# Reading a nanobody's interface with SdhE, one mutation at a time

The starting design is a 116-residue nanobody modelled against SdhE, an FAD assembly factor from Pseudomonadota. It sits across a patch of helix and loop, with all three of its binding loops (CDRs) reaching the target.

The target sequence: MNDDVEIRKLKWRCRRGMRELDQLLERWLDTSWRQSGTADRATFLRLLDSEDDRLWKWFLGHEDAPDAELQSLIERIRTR

The starting nanobody: QVQLVESGGGLVRTGGSLRLSCAASGSILSRNNVKWYRQAPGLQREWIATISRKGSTLYASSVEGRFTGSRENEETVYLYLNNLEPEDTAVYYCEVDDQDTYTSYWGQGTQVTVSS

Predicted starting complex, target first:
């Protein structure tokens, strides 16, 4: 398994243009991705597929994510 | 070769306004979020604004309400600086993190000087 290559590519996808958000996404990727199960990894990939302005609103707390899995992951990322 | 070019800086009095431009040929600006930074002498570079691909904007608290970013077209993004204060004196840069080339591109910067 070559997680290092995958993680390096995912770090570019974490760059959404809001410094605090970008740092939180990269930190979770660096600290949690390798230890995460299939479900959490899939949810993180769905999060990264979201539009930038939606991610900004979710992480600022101005809007909830559209489903409980995304919202739960966002809360865990925001508090770590 | 990708090249971002800032322009529109200059000397203005306190309370004045300027319009900065970030220009690049091709699609580099239209396919990416465009970020604005500034760096005052002796200080660390400060993020001040992001304009998303769709034109949504996000601002640092230090400039919110005074600065406005917008997209003009595929090759130009503006930053309107209003109600300028001496503390806004800095070199202003635009930057993109290009998802197609895995490369960060910076402009050379444009100087803004605000006199009292």
């Amino acid at each position: 398994m070559n997680d290092d290559v995958e993680i390096r590519k995912l770090k570019w996808r974490c760059r959404r243009g809001m410094r605090e958000l970008d740092q939180l996404l990269e930190r979770w990727l660096d600290t949690s991705w390798r230890q995460s199960g299939t479900a959490d990894r899939a949810t993180f990939l769905r999060l990264l597929d979201s539009e930038d302005d939606r991610l900004w609103k979710w992480f600022l707390g101005h809007e909830d994510a559209p489903d409980a899995e995304l919202q739960s992951l966002i809360e865990r990322i925001r508090t770590r | 070769q990708v090249q971002l070019v800032e322009s529109g800086g200059g000397l203005v009095r306190t309370g004045g306004s300027l319009r900065l431009s970030c220009a690049a040929s091709g699609s580099i600006l239209s396919r990416n979020n465009v970020k604005w930074y500034r760096q005052a002498p002796g200080l660390q570079r400060e993020w001040i604004a992001t304009i998303s691909r769709k034109g949504s904007t996000l601002y640092a608290s230090s400039v919110e309400g005074r600065f406005t970013g917008s997209r003009e077209n595929e090759e130009t993004v503006y930053l309107y600086l209003n109600n300028l204060e001496p503390e806004d004196t800095a070199v202003y840069y635009c930057e993109v993190d290009d998802q197609d080339t895995y490369t960060s591109y910076w402009g050379q910067g444009t100087q803004v000087t605000v006199s009292s």

None of these nanobodies has been made or tested; their structures and binding effects are all predictions. Residues are numbered sequentially along each chain, not by an antibody scheme.

CDR2 gathers around the target's Trp56, which touches the nanobody's Thr50, Ser52 and Leu58. CDR3 meets the target's Trp12 through Asp97, Gln99 and Tyr102. From CDR1, Asn33 hydrogen-bonds to the target's Asp52 and Arg16 backbone. Each step makes one nanobody mutation in the baseline, meaning the best design so far.

## 1. Asp97Ser

Asp97 in CDR3 rests against the target's Trp12 and forms a salt bridge with its Arg15. Does Asp97Ser improve binding over the baseline?

No, predicted binding declines sharply, and the nanobody can no longer be placed reliably on SdhE. Serine is polar but uncharged, so the missing salt bridge is a likely cause.

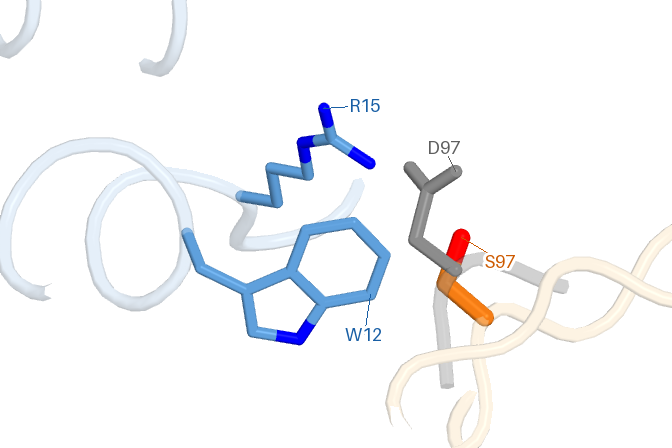
Asp97Ser beside the target's Trp12 and Arg15, with the old side chain in gray, the new one in orange and target residues in blue. In every panel, a dashed line is a polar contact in that particular model; the text goes by what most predictions agree on, which may be fewer bonds.

## 2. Thr57Asp

Thr57 in CDR2 only grazes the target's Trp56. Is Thr57Asp worse at binding than the baseline?

Yes, it is predicted to be far worse. No dependable bound structure emerges, and the faint original contact hardly explains that. Perhaps a charge here disturbs the stretch of CDR2 that faces the target.

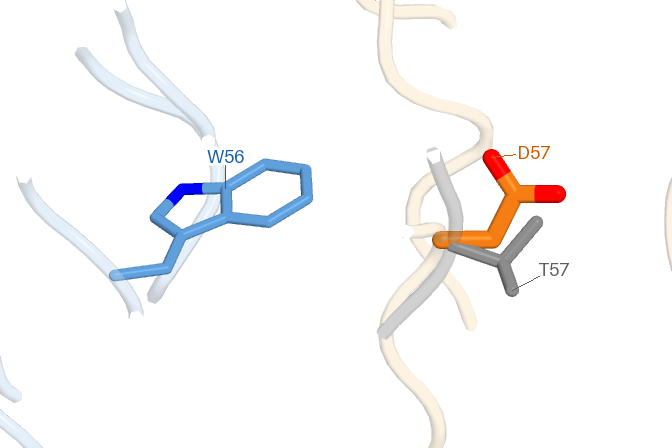
Thr57Asp, overlaid on the earlier design's pose, near the target's Trp56.

## 3. Asp97Glu

Asp97Glu lengthens the acidic side chain that meets the target's Trp12 and Arg15 by one carbon. What does that do to the bound state?

The modelled bound state is strongly destabilised, leaving the nanobody's position uncertain. Negative charge alone is evidently not enough. The salt bridge may depend on aspartate's shorter reach.

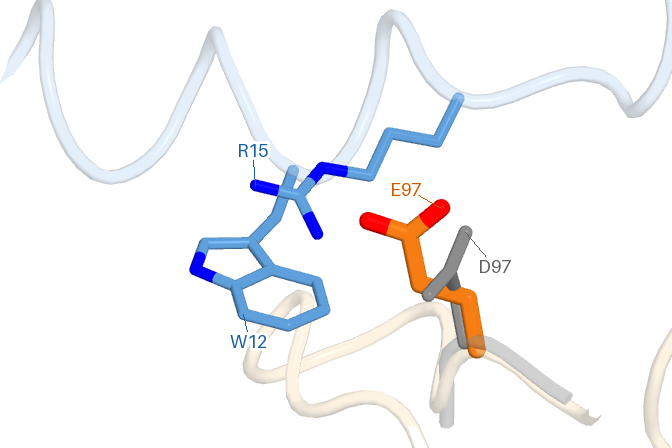
Asp97Glu, overlaid on the earlier design's pose, with the target's Trp12 and Arg15.

## 4. Asp97Ala

Asp97Ala leaves a methyl group where aspartate touches the target's Trp12 and pairs with its Arg15. Which way, if any, does binding move?

Steeply downward, in the prediction, with no trustworthy placement on the target. Alanine offers arginine neither a charge nor a side-chain hydrogen bond, which probably accounts for the loss.

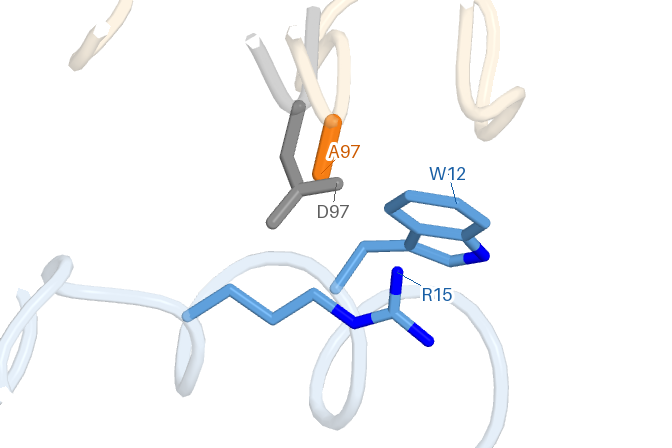
Asp97Ala next to the target's Trp12 and Arg15.

## 5. Leu58Phe

Leu58 in CDR2 nestles against the target's Met18 and Trp56, a hydrophobic pair. Does Leu58Phe improve binding?

No, computed binding declines. Phenylalanine reaches the same two residues, but the nanobody's Thr50 and Ser52 lose their packing against the target's Trp56. The larger ring seems to fit at its neighbours' expense.

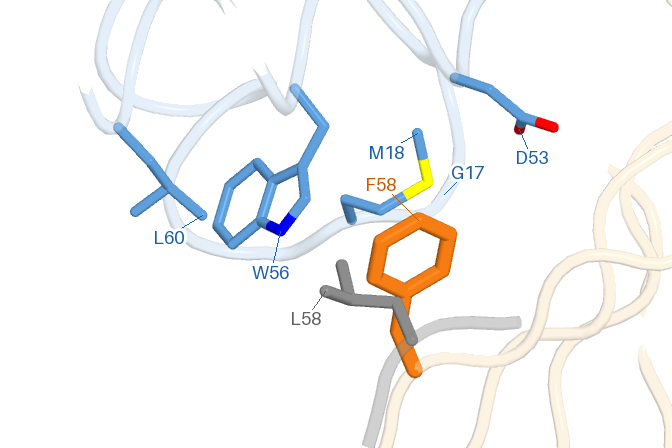
Leu58Phe among the target's Gly17, Met18, Asp53, Trp56 and Leu60.

## 6. Gln99Met

Gln99 in CDR3 lies against the target's Trp12 and hydrogen-bonds to its backbone. Is Gln99Met a worse binder than the baseline?

No, the two are predicted to be comparable, and the baseline keeps glutamine. Methionine retains the tryptophan contact without the hydrogen bond. Either that bond contributes little, or nonpolar contact makes up for it.

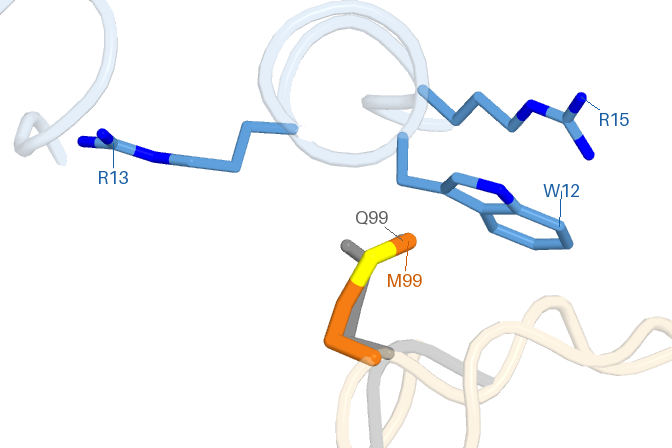
Gln99Met with the target's Trp12, Arg13 and Arg15.

## 7. Thr57Ser

Thr57Ser removes a methyl group from the residue that brushes the target's Trp56. How does it affect the bound state?

The modelled bound state is essentially unaltered, so threonine stays. Serine makes the same marginal contact, suggesting that a small, neutral replacement is easily accommodated here.

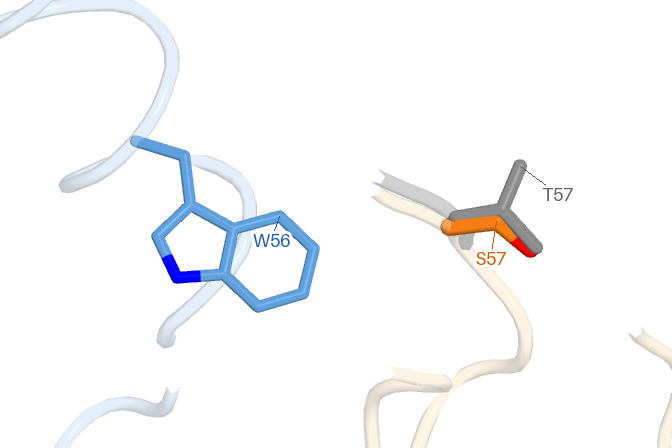
Thr57Ser near the target's Trp56.

## 8. Tyr102Val

Tyr102 in CDR3 leans on the target's Trp12. In what direction, if any, does Tyr102Val shift binding?

Predicted binding moves downward. Valine still touches that tryptophan, but the nanobody's Asp97 no longer does. New hydrogen bonds link the nanobody's Ser52, Gln99 and Ser104 to the target's Asp53, Trp12 and Arg15, respectively. They apparently cannot replace the fit of a broad aromatic ring, so extra hydrogen bonds need not mean a better interface.

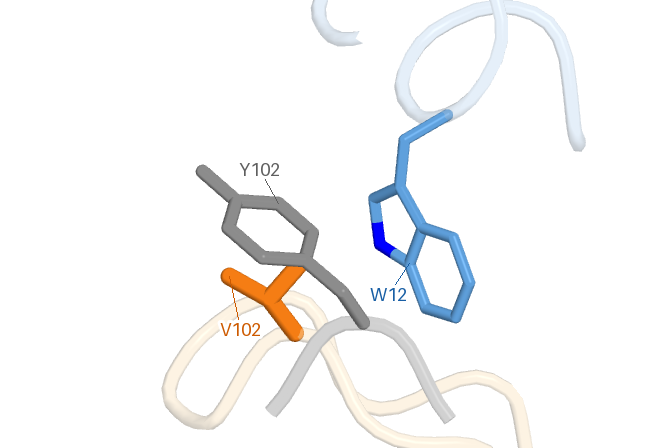
Tyr102Val beside the target's Trp12.

## 9. Asp97Phe

Asp97Phe puts an aromatic ring in place of the acid that contacts the target's Trp12 and Arg15. Is binding improved?

No, it is predicted to fall a long way, and no convincing complex forms in the model. A ring can in principle stack with tryptophan or arginine, but this site seems to need a compact, charged partner.

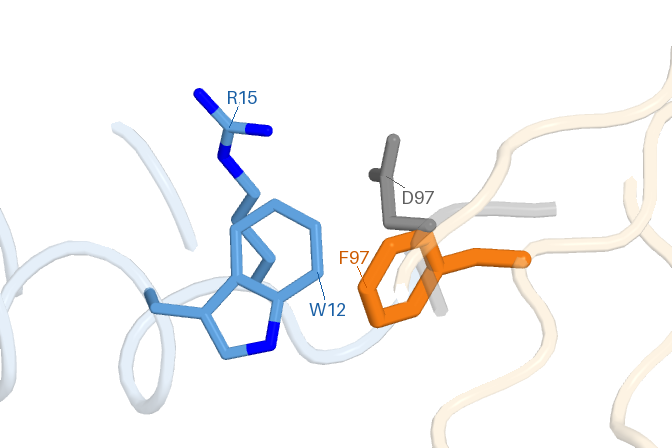
Asp97Phe with the target's Trp12 and Arg15.

## 10. Ser56Tyr

The nanobody's Ser56, in CDR2, hydrogen-bonds to the target's Asp53. Does Ser56Tyr bind less well than the baseline?

Yes, its expected binding is worse. Tyrosine lies against the aspartate, but the hydrogen bond is gone. Both side chains carry a hydroxyl, though tyrosine's probably sits too far out to serve the same purpose.

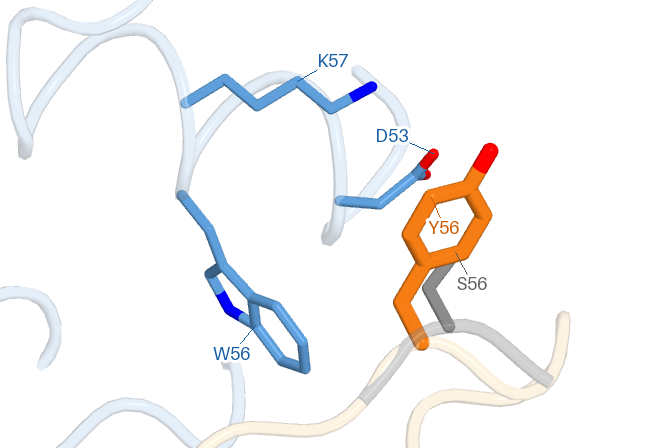
Ser56Tyr alongside the target's Asp53, Trp56 and Lys57.

## 11. Leu58Ser

Leu58Ser places a small polar residue where leucine meets the target's Met18 and Trp56. What is the impact on the bound state?

It is greatly destabilised in the prediction, with no reliable binding arrangement. Serine probably leaves the hydrophobic patch uncovered. Together with the phenylalanine result, this suggests that both nonpolar character and size matter here.

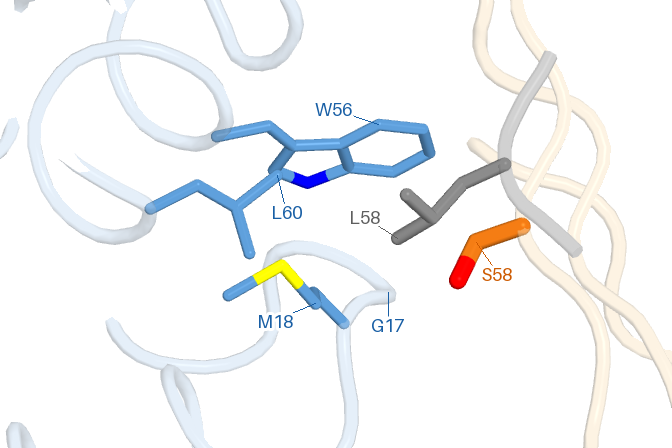
Leu58Ser among the target's Gly17, Met18, Trp56 and Leu60.

## 12. Thr57Val

Thr57Val swaps a hydroxyl for a methyl on the residue that skims the target's Trp56. Which way, if at all, does binding go?

Upward, according to the prediction, and Thr57Val joins the baseline. Valine touches the tryptophan just as lightly, so the contacts do not explain the gain. A nonpolar, beta-branched residue may steady the local strand, which would fit a position that tolerates serine but not aspartate.

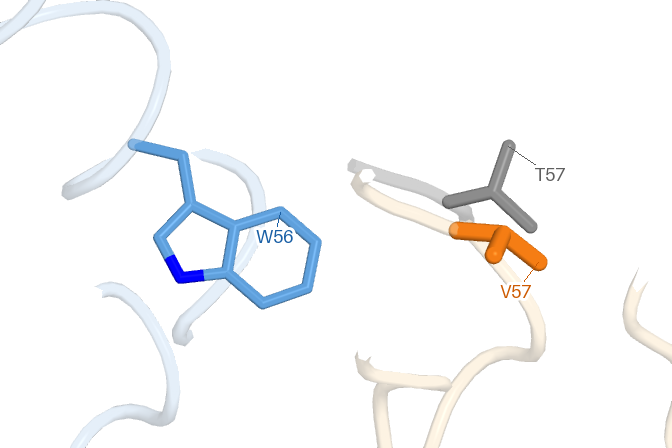
Thr57Val near the target's Trp56.

## 13. Gln99Arg

In the new baseline, Gln99 rests on the target's Trp12 and hydrogen-bonds to the backbone of its Trp12 and Arg13. Does adding Gln99Arg improve binding?

Yes, predicted binding improves, and the baseline now carries both Val57 and Arg99. Arginine gives up the hydrogen bonds but lies along both target residues. It also comes near the target's positively charged Arg16, while the nanobody's Arg53 is no longer close to that charge. Broader packing may outweigh the new repulsion, possibly helped by relief of the old one.

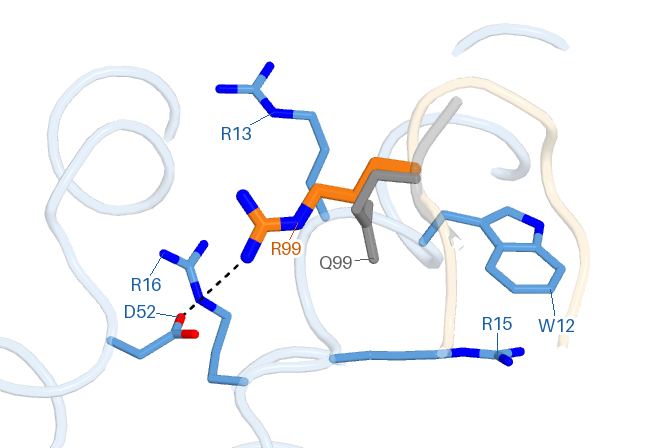
Gln99Arg with the target's Trp12, Arg13, Arg15, Arg16 and Asp52.

## 14. Ser52Val

The nanobody's Ser52, in CDR2, sits against the target's Trp56. Is Ser52Val worse at binding than the baseline?

Yes, by a wide computed margin, and its placement is too uncertain to read contacts from. Valine might seem a natural partner for tryptophan, but a branched side chain may not fit the space that serine occupies.

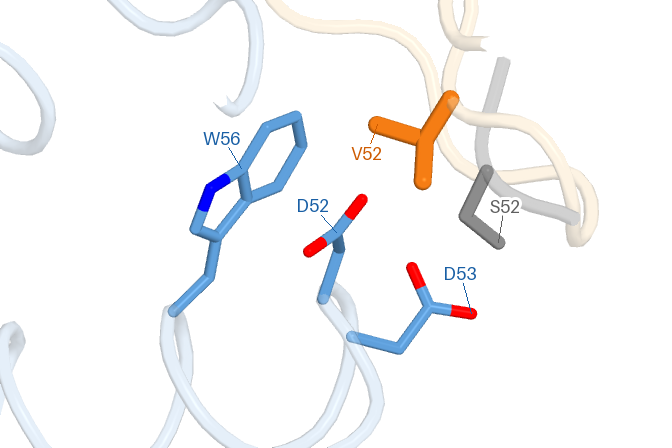
Ser52Val beside the target's Asp52, Asp53 and Trp56.

## 15. Ser52Asp

Ser52Asp brings an acid to the same contact with the target's Trp56. How does the bound state respond?

It is predicted to be heavily destabilised. Aspartate keeps the tryptophan contact but sits close to the target's Asp53, and the nanobody's Arg53 loses a salt bridge to the target's Glu51. Repulsion from this acidic stretch of SdhE is the likely cause.

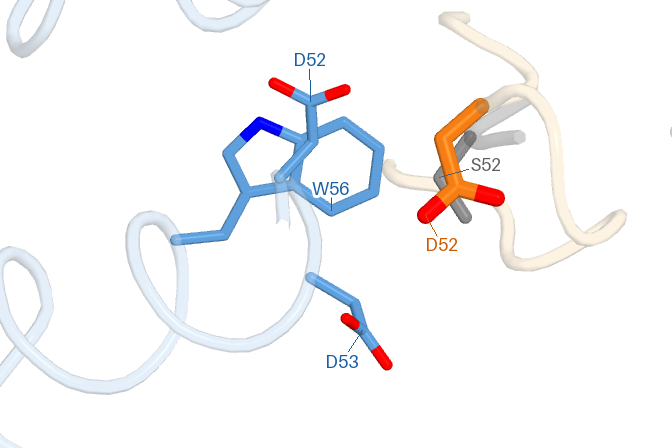
Ser52Asp beside the target's Asp52, Asp53 and Trp56.

## 16. Thr103Ser

Thr103 in CDR3 makes only glancing contact with the target's Trp12. Does Thr103Ser move binding in either direction?

Expected binding stays about where it is, and the baseline keeps threonine. Serine is just as peripheral, so the methyl group appears to matter little.

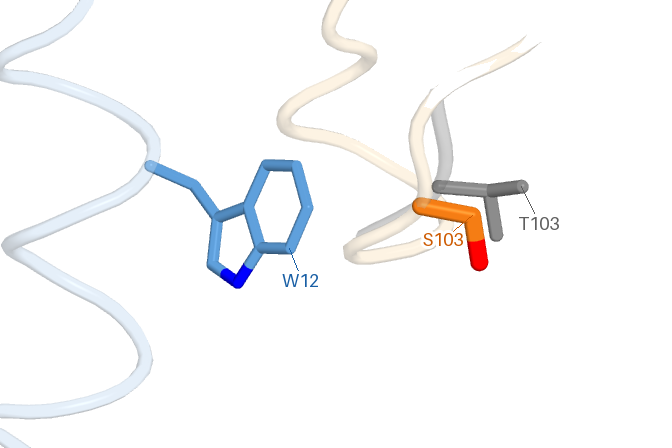
Thr103Ser near the target's Trp12.

## 17. Lys35Ser

Lys35 in CDR1 just reaches the target's Gly17. Does Lys35Ser improve on the baseline?

No, modelled binding declines severely. Serine has no consistent contact with SdhE, but losing so light a touch does not explain so large a drop. Lysine may help organise the nanobody's own binding surface.

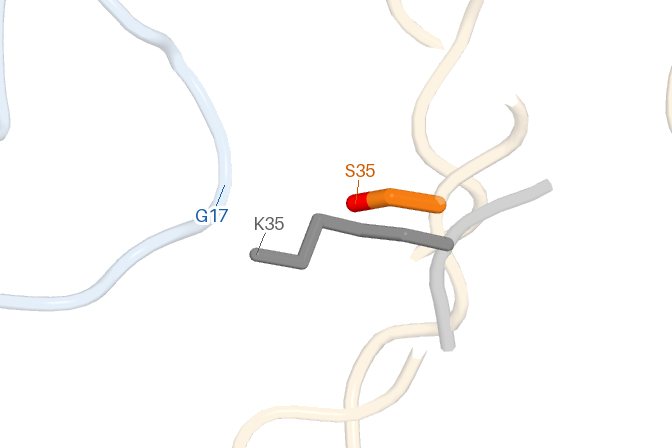
Lys35Ser near the target's Gly17.

## What SdhE wants from a binder

The best design carries Thr57Val and Gln99Arg. It is predicted to bind far better than the starting nanobody, with moderate confidence in the modelled interface.

Its sequence: QVQLVESGGGLVRTGGSLRLSCAASGSILSRNNVKWYRQAPGLQREWIATISRKGSVLYASSVEGRFTGSRENEETVYLYLNNLEPEDTAVYYCEVDDRDTYTSYWGQGTQVTVSS

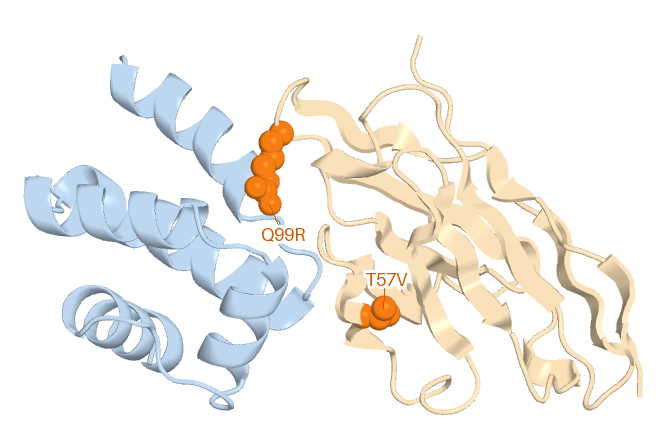
The final complex, with SdhE in pale blue, the nanobody in pale orange and its changed side chains, Val57 and Arg99, as orange spheres.

The predictions favour a binder that covers two target tryptophans and matches the charges around them. At the target's Trp12, they favour an aromatic residue at nanobody position 102 and an arginine at 99 that also reaches the target's Arg13. The nanobody's Asp97, paired with the target's Arg15, looks especially demanding: serine, alanine, phenylalanine and even glutamate all fare far worse.

Around the target's Trp56, the predictions favour leucine at nanobody position 58, small serines at 52 and 56, and valine at 57. In the final model, the nanobody's Asn33 and Thr50 hold the backbone of the target's Arg16 and Gly17, while the nanobody's Arg53 and Lys54 meet the target's Glu51, though no step tests these positions.

The changes to avoid, on these predictions, are negative charge at nanobody positions 52 and 57, extra bulk at 52, 56 and 58, and smaller side chains at 58 and 102. The nanobody's Lys35 is also worth keeping: like position 57, it has far more influence on predicted binding than its faint contact suggests.